Scientist: What surface does this minibinder cover on its target, the ATP synthase epsilon chain from Bacteroidales?

Target: MLQLVIVSPSGVVSRTAVEKVSFPGEMGAFTVLQGHAPLVSGLVRGEIVYAADGREERVGIVGGFVKVCRDEVEACVEIDAAKN

Starting binder: SNEFIKLLLRAAKGDFTEREFTMIFSAAFVGGDGSLFDFYVILKELAKKLDKDTKAYKIVRKYLRRFRRFAKPMGKYYGIDEEKIKEVLSELDQ

Co-folded model of the target and the binder:
């Protein structure tokens, strides 16, 4: 399982273990699975999509940043209030 | 580290795209144990040292402006002392 944390200026949006998570990256959308190479990326407007125990969750964002390392996924984001 | 910043300063003198700069930054940064809060601190140090007429400087300034509002919540998440967070933020008021 990946350890996902999503933080906004208001506080922690999500902190959960996930099987995979997708991000709207500046270089294109990408999906993180267990064993993903280390990465820091800027994020653009879009949705963060993740699955945990058969449930798909979507978090609409305006932008942000993500770091991936050793199955830990850390994102800081501005929430798109119109989509949440 | 100081060696990471030196590498980025040399790379920034080239005619790099934003993508190329971000890839070099990611490879060098993530090899350490730094958090997203450290990413913000490193961007601040780069901005002090980069030539303001370079594409790299504009990219770093863009990221600093976008990331500034996350510094406090990320610092709190990692348990960073609030005085330290305030100190970092106060240094960027210009």
């Amino acid at each position: 399982m990946l350890q996902l944390v999503i933080v906004s200026p208001s506080g922690v949006v999500s902190r959960t273990a996930v099987e995979k998570v997708s991000f709207p990256g500046e270089m294109g959308a990408f999906t993180v699975l267990q064993g993903h190479a280390p990465l820091v990326s800027g994020l653009v407007r879009g949705e963060i999509v993740y699955a945990a125990d058969g449930r798909e969750e979507r978090v609409g964002i305006v932008g942000g940043f993500v770091k991936v390392c050793r199955d830990e996924v850390e994102a800081c984001v501005e929430i798109d209030a119109a989509k949440n | 580290s100081n060696e990471f910043i030196k590498l980025l300063l040399r790379a920034a003198k080239g005619d790099f795209t934003e993508r190329e700069f971000t890839m070099i930054f990611s490879a060098a940064f993530v090899g350490g144990d730094g958090s997203l809060f450290d990413f913000y601190v490193i961007l601040k140090e780069l901005a002090k040292k980069l030539d303001k007429d370079t594409k790299a400087y504009k990219i770093v300034r863009k990221y600093l402006r976008r990331f500034r509002r996350f510094a406090k919540p990320m610092g709190k998440y990692y348990g960073i002392d609030e005085e330290k967070i305030k100190e970092v933020l106060s240094e960027l008021d210009q």

Colleague: Mostly strands, with nonpolar target residues such as V7, V40, F65 and C76, alongside charged ones such as E26, R70 and E74. The binder's second, third and fourth helices lie against them. All structures and outcomes here are computed, not measured.

Scientist: What is the impact on binding strength of V to I at position 30 and F to E at position 67?

Colleague: Predicted strength falls sharply. Binder V30 originally touches target P38, and binder F67 rests on target F65 and C76. The variant has no reliable pose, so its contacts are unknown, though burying a charge in that nonpolar patch is plausibly costly.

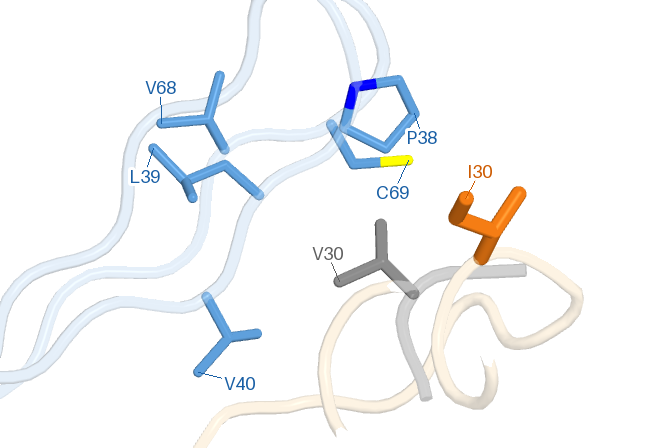
V to I at position 30, overlaid on the earlier pose near target P38 and V40, with the old side chain gray, the new orange and the target blue. Only one of the repeated predictions is pictured each time, with dashes for its possible hydrogen bonds; some don't hold up in repeat predictions, and the text doesn't count them.

Scientist: Do V to A at position 30 and F to M at position 67 hurt or help?

Colleague: They help in the prediction, making this the current lead. Binder A30 touches target L39 as well as P38, while binder M67 keeps target F65 but loses C76. The backbone of binder G31 and G32 gains hydrogen bonds to target R70 and K67, respectively. Smaller side chains may let the binder settle closer.

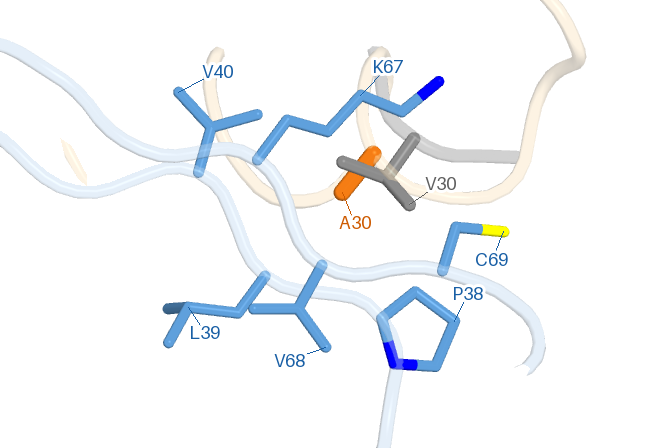
V to A at position 30, with target P38, L39 and V40.

Scientist: Are F to Y at position 29, R to K at position 66 and Y to F at position 77 bad news?

Colleague: Yes, modelled binding suffers. Binder Y29 only grazes target V40 and K67. Binder K66 keeps the salt bridge to target E26 but loses the hydrogen bond to the target's L43 backbone, and binder F77 loses target R15. Even conservative edits can shed contacts.

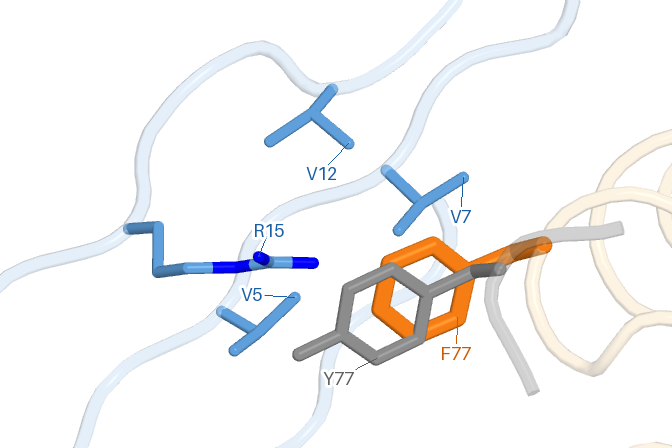
Y to F at position 77, with target V5, V7, V12 and R15.

Scientist: Would you expect L to N at position 36 and R to Y at position 66 to destabilise the complex?

Colleague: Yes, the prediction is far less stable, and the pose shifts. Binder N36 trades leucine's broad packing around target F65 and C76 for a hydrogen bond to target K67. Binder Y66 cannot form the salt bridge to target E26. Binder K62 takes that over, apparently without making up the loss.

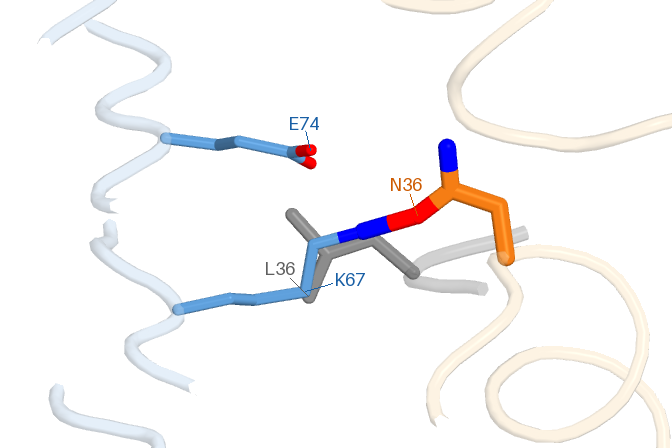
L to N at position 36, with target K67 and E74 and the old binder overlaid on the new pose.

Scientist: How is affinity affected by S to Y at position 26, G to Q at position 31 and P to N at position 73?

Colleague: Computed affinity drops steeply. Binder Y26 adds hydrogen bonds to target E26 and G42, but binder Q31 loses glycine's backbone bond to target R70. Binder N73 swaps packing on target S8 for a hydrogen bond to its backbone. The new polar contacts do not rescue the combination.

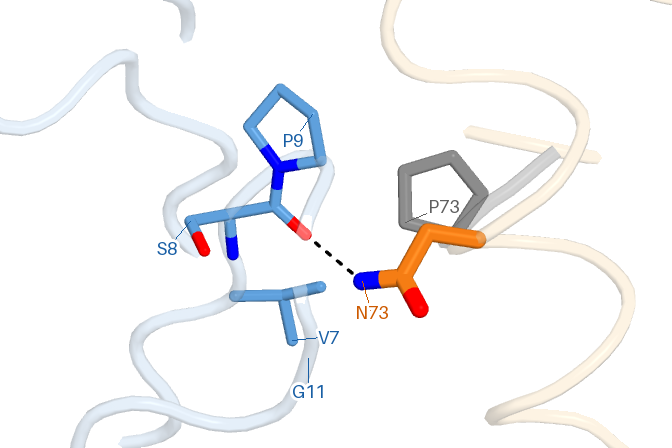
P to N at position 73, with target V7, S8, P9 and G11.

Scientist: What happens to binding strength with R to E at position 10, M to L at position 74 and L to V at position 92?

Colleague: Predicted strength increases, and this becomes the current lead. Binder L74 reaches target V7 as well as C76, and binder P73 also gains V7. Branched leucine may fill that nonpolar patch better. Binder positions 10 and 92 make no lasting contact, but indirect contributions remain possible.

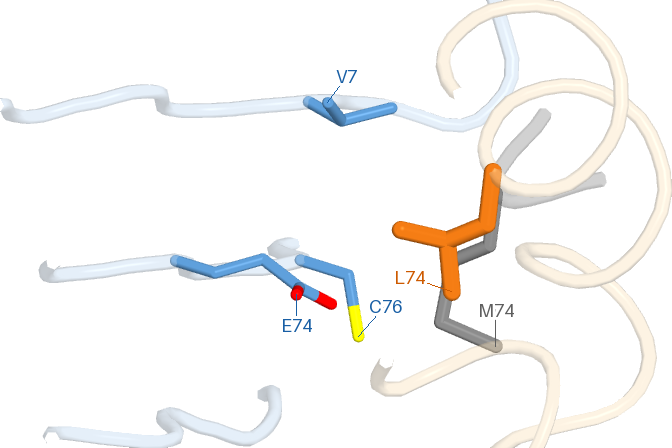
M to L at position 74, with target V7, E74 and C76.

Scientist: Do S to K at position 35, Y to W at position 63 and F to L at position 70 help or hurt?

Colleague: They hurt modelled binding. Binder W63 loses the hydrogen bond to target E26, and binder K35 only skims the surface. Binder L70 keeps target P9, C76 and V77 but loses G64 and E78, suggesting that phenylalanine's broad ring covers this stretch better.

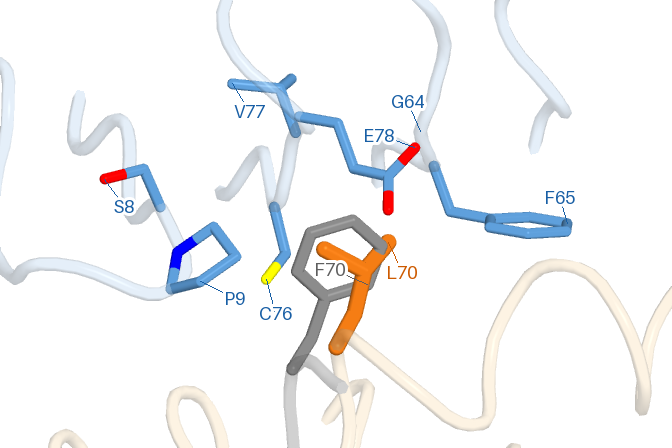
F to L at position 70, with target P9, G64, C76, V77 and E78.

Scientist: Is it bad news to combine T to S at position 22, S to N at position 35, F to I at position 39 and Y to L at position 63?

Colleague: No, the prediction is about level, and the current lead stays. Binder S22 loses target M27, binder I39 loosens on target V40, and binder N35 remains peripheral. Binder L63 keeps target F65 without bonding to E26, so that bond seems dispensable here.

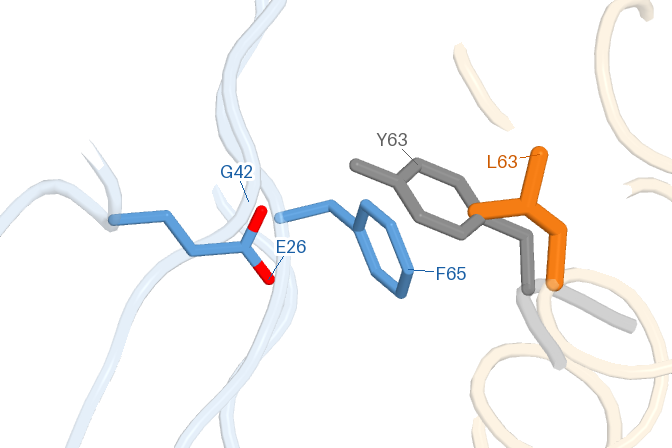
Y to L at position 63, with target E26, G42 and F65.

Scientist: Should A to R at position 30, P to L at position 73 and L to E at position 74 destabilise the complex?

Colleague: Yes, severely, by the prediction. Binder R30 loses target P38 and L39. The binder's new E74 loses target V7 and sits near the target's own E74, where like charges probably repel. Binder L73 adds target C76, apparently too little to compensate.

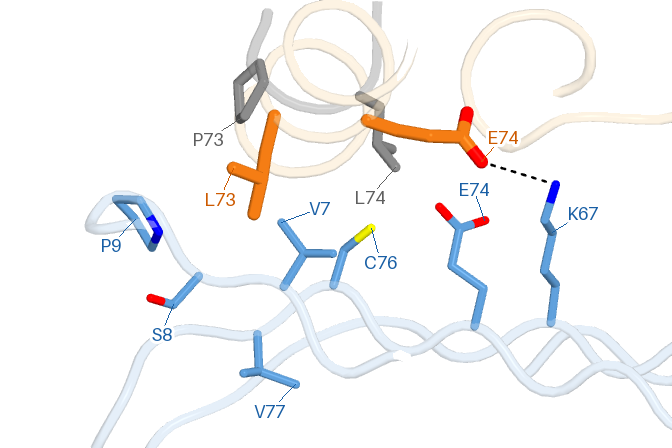
P to L at position 73 and L to E at position 74, with target V7, P9, E74 and C76 and the old binder overlaid on the new pose.

Scientist: What is the effect on affinity of L to M at position 36, F to Y at position 39 and P to E at position 73?

Colleague: Expected affinity decreases. Binder M36 holds target F65 and K67 but gives up V66 and E74 through C76. Binder Y39 loosens on target V40, and binder E73 leaves target V7 through P9 for S10 and G11. Thinner nonpolar packing is a likely cause.

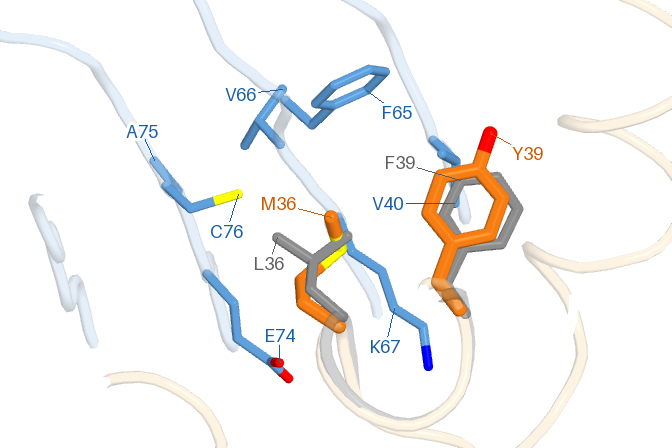
L to M at position 36 and F to Y at position 39, with target V40, F65, K67 and C76.

Scientist: How does binding strength respond to D to G at position 33, L to F at position 36, R to K at position 66 and Y to H at position 77?

Colleague: Computed strength declines. Binder G33 loses the salt bridge to target R70, and binder K66 loses the one to target E26, along with arginine's bonds to the target backbone. Those losses may outweigh binder F36 reaching target V40 and binder H77 bonding to target R15.

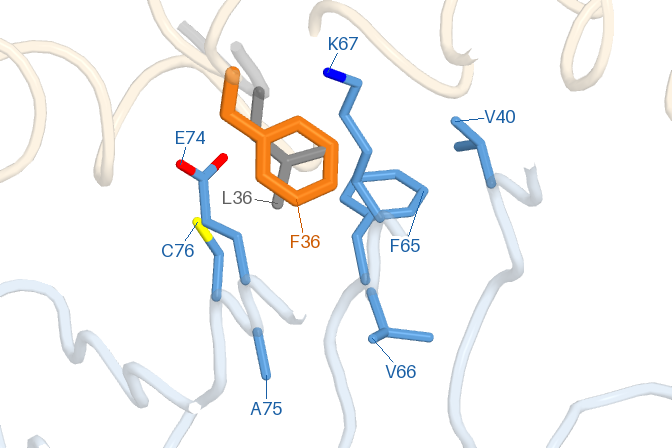
L to F at position 36, with target V40, F65, K67, E74 and C76.

Scientist: Is binding hurt or helped by R to M at position 19, M to I at position 23 and F to K at position 37?

Colleague: Badly hurt, in the model. Binder M19 still touches target M27, but binder I23 no longer does. Binder position 37 has no stable target contact either way, and lysine there might disturb the binder's own packing. The contacts alone don't explain so large a drop.

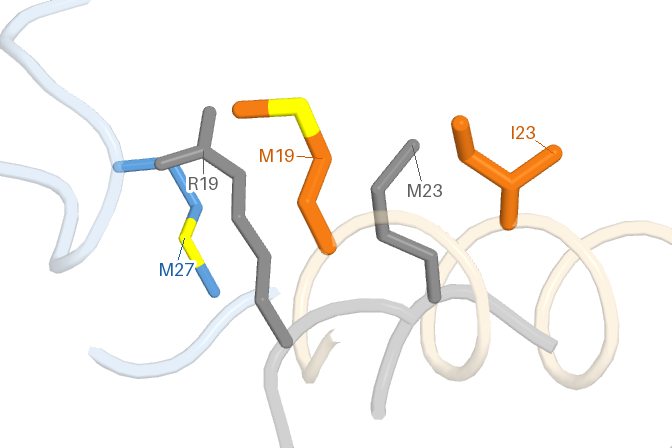
R to M at position 19 and M to I at position 23, with target M27.

Scientist: Are R to I at position 19, A to Y at position 30, F to M at position 70 and Y to I at position 77 bad news?

Colleague: Yes, predicted binding suffers greatly. Binder I19 keeps target M27, but binder Y30 loses target L39, perhaps through excess bulk. Binder M70 loses target G64 and E78, and binder I77 loses target V5 and R15. Both gain other contacts, yet seem poor substitutes for aromatic rings.

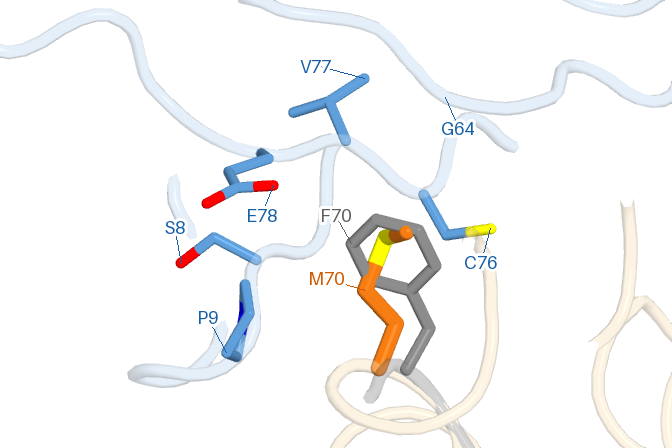
F to M at position 70, with target S8, P9, G64, C76 and E78.

Scientist: Would M to W at position 23, R to V at position 66 and L to I at position 74 destabilise the complex?

Colleague: Yes, it is predicted to be less stable. Binder W23 loses target M27, while binder I74 keeps leucine's partners. Binder V66 still touches target F65, but has no charge for target E26 and no side-chain donor for the target backbone.

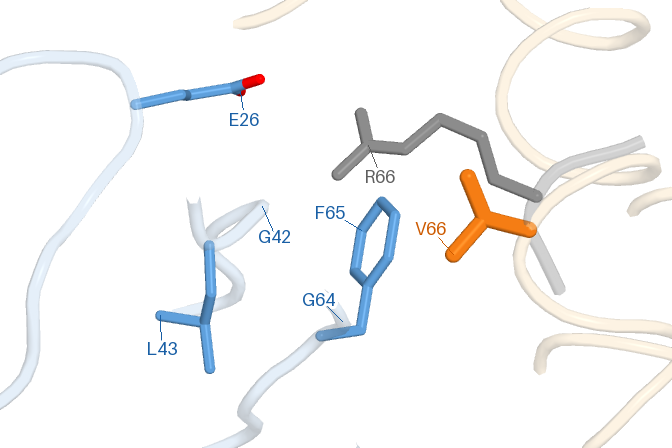
R to V at position 66, with target E26, L43, G64 and F65.

Scientist: What do I to A at position 24, S to Y at position 26, S to N at position 35 and L to A at position 64 do to affinity?

Colleague: Modelled affinity increases, so this is now the current lead. Binder Y26 spreads over target V40, S41 and F65 and hydrogen-bonds to target E26 and the G42 backbone. Binder N35 stays marginal. Neither alanine holds the target, though they may let the helices readjust. The same tyrosine appeared in a much poorer variant, so the accompanying edits matter.

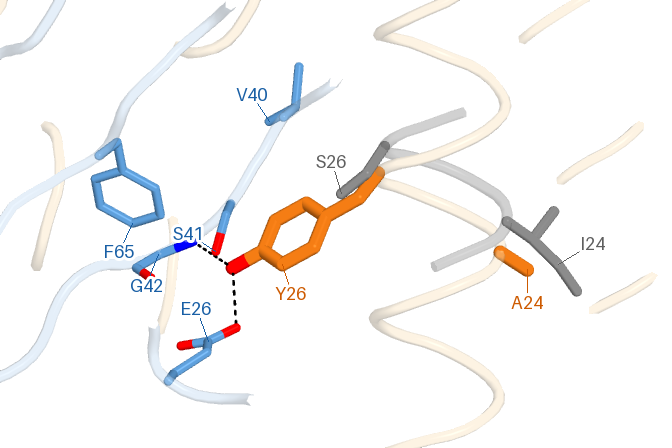
S to Y at position 26 and I to A at position 24, with target E26, V40, G42 and F65.

Scientist: What impact do F to Y at position 29, A to L at position 30 and R to Y at position 66 have on binding strength?

Colleague: Predicted strength decreases. Binder Y29 and L30 keep their predecessors' partners. Binder Y66 bonds to the backbone of target G63 and G64 but gives up the salt bridge to target E26, a loss shared with several weaker variants.

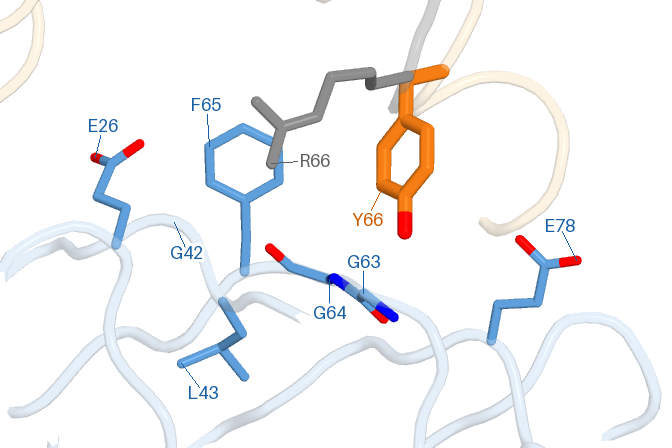
R to Y at position 66, with target E26, G63, G64 and F65.

Scientist: Do R to E at position 19, T to I at position 22 and Y to S at position 26 hurt or help?

Colleague: They help computed binding and give us the current lead. Binder E19 and I22 have no persistent target contact, and binder S26 keeps only target V40. However, binder Y63 regains its hydrogen bond to target E26, and binder R66 its bond to the target's L43 backbone. Removing tyrosine may give them room, though the contacts only partly explain the gain.

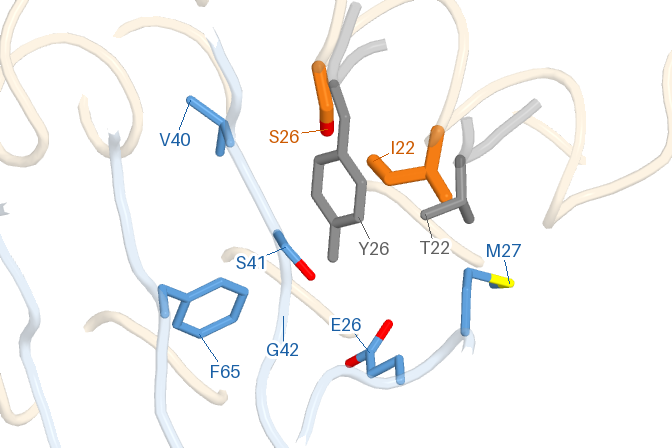
Y to S at position 26 and T to I at position 22, with target E26, M27, V40 and F65.

Scientist: Are F to Y at position 39 and R to G at position 69 bad news?

Colleague: Yes, expected binding weakens. In the current lead, binder R69 lies against target P9 and forms a salt bridge with target E78. Glycine loses the bridge, scarcely reaches P9 and may loosen the helix. Binder Y39 keeps target V40, but binder F29 and A30 lose it.

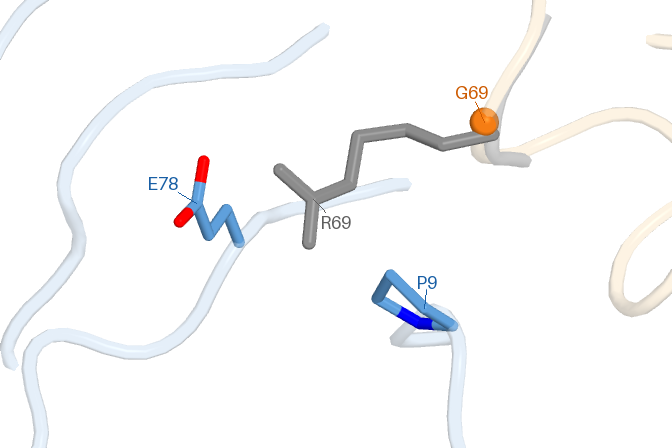
R to G at position 69, with target P9 and E78.

Scientist: Would you expect L to W at position 36, R to D at position 69 and Y to L at position 77 to destabilise the complex?

Colleague: Yes, the predicted loss is large. Binder W36 extends to target E74 and C76, but binder D69 forfeits the salt bridge to target E78. Binder L77 only brushes target V5, V12 and R15, where tyrosine lay firmly.

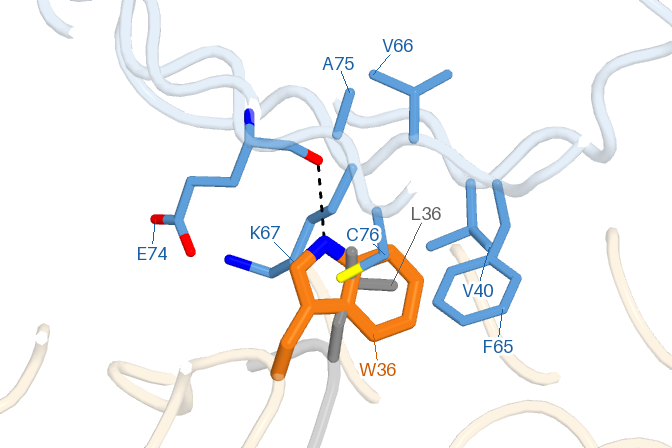
L to W at position 36, with target F65, K67, E74 and C76.

Scientist: Which design comes out best overall?

Colleague: The variant that restores serine at binder position 26. It has a confidently modelled interface and is predicted to bind far better than the start. Its changed residues are E10, E19, I22, A24, A30, N35, A64, M67, L74 and V92.

Final binder: SNEFIKLLLEAAKGDFTEEEFIMAFSAAFAGGDGNLFDFYVILKELAKKLDKDTKAYKIVRKYARRMRRFAKPLGKYYGIDEEKIKEVLSEVDQ

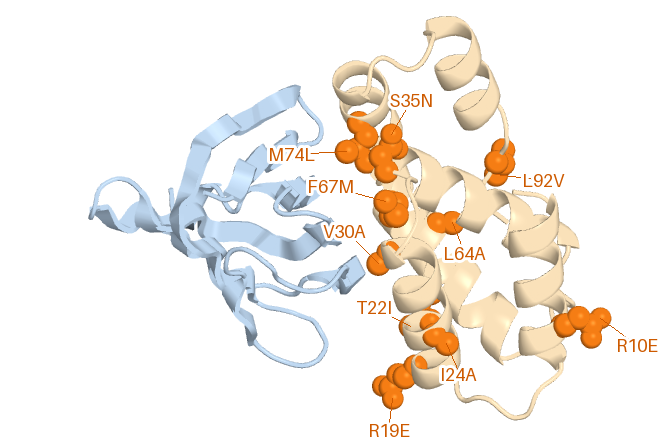
The final complex, with the target pale blue, the binder pale orange and side chains that differ from the start as orange spheres.

Scientist: So what does this target want from a binder?

Colleague: Every variant combines edits, so individual preferences are inferences. The predictions favor a nonpolar center: binder L36 and M67 on target F65, binder L74 and P73 by target V7, and binder F29 and F39 on target V40. They favor a small alanine at binder position 30 against target P38 and L39, and binder M23 against target M27. Aromatic rings suit binder F70, across target P9 and C76, and binder Y77, across target V5, V12 and R15.

Around that center, they favor complementary charges: binder R66 with target E26, binder R69 with target E78, and binder D33 with target R70. Binder positions 26, 35 and 63 look more tolerant. The predictions argue against acidic side chains at binder positions 67, 69 and 74, bulk at 30, and replacing L36, R66 or the rings at 70 and 77, even when the substitute brings new contacts.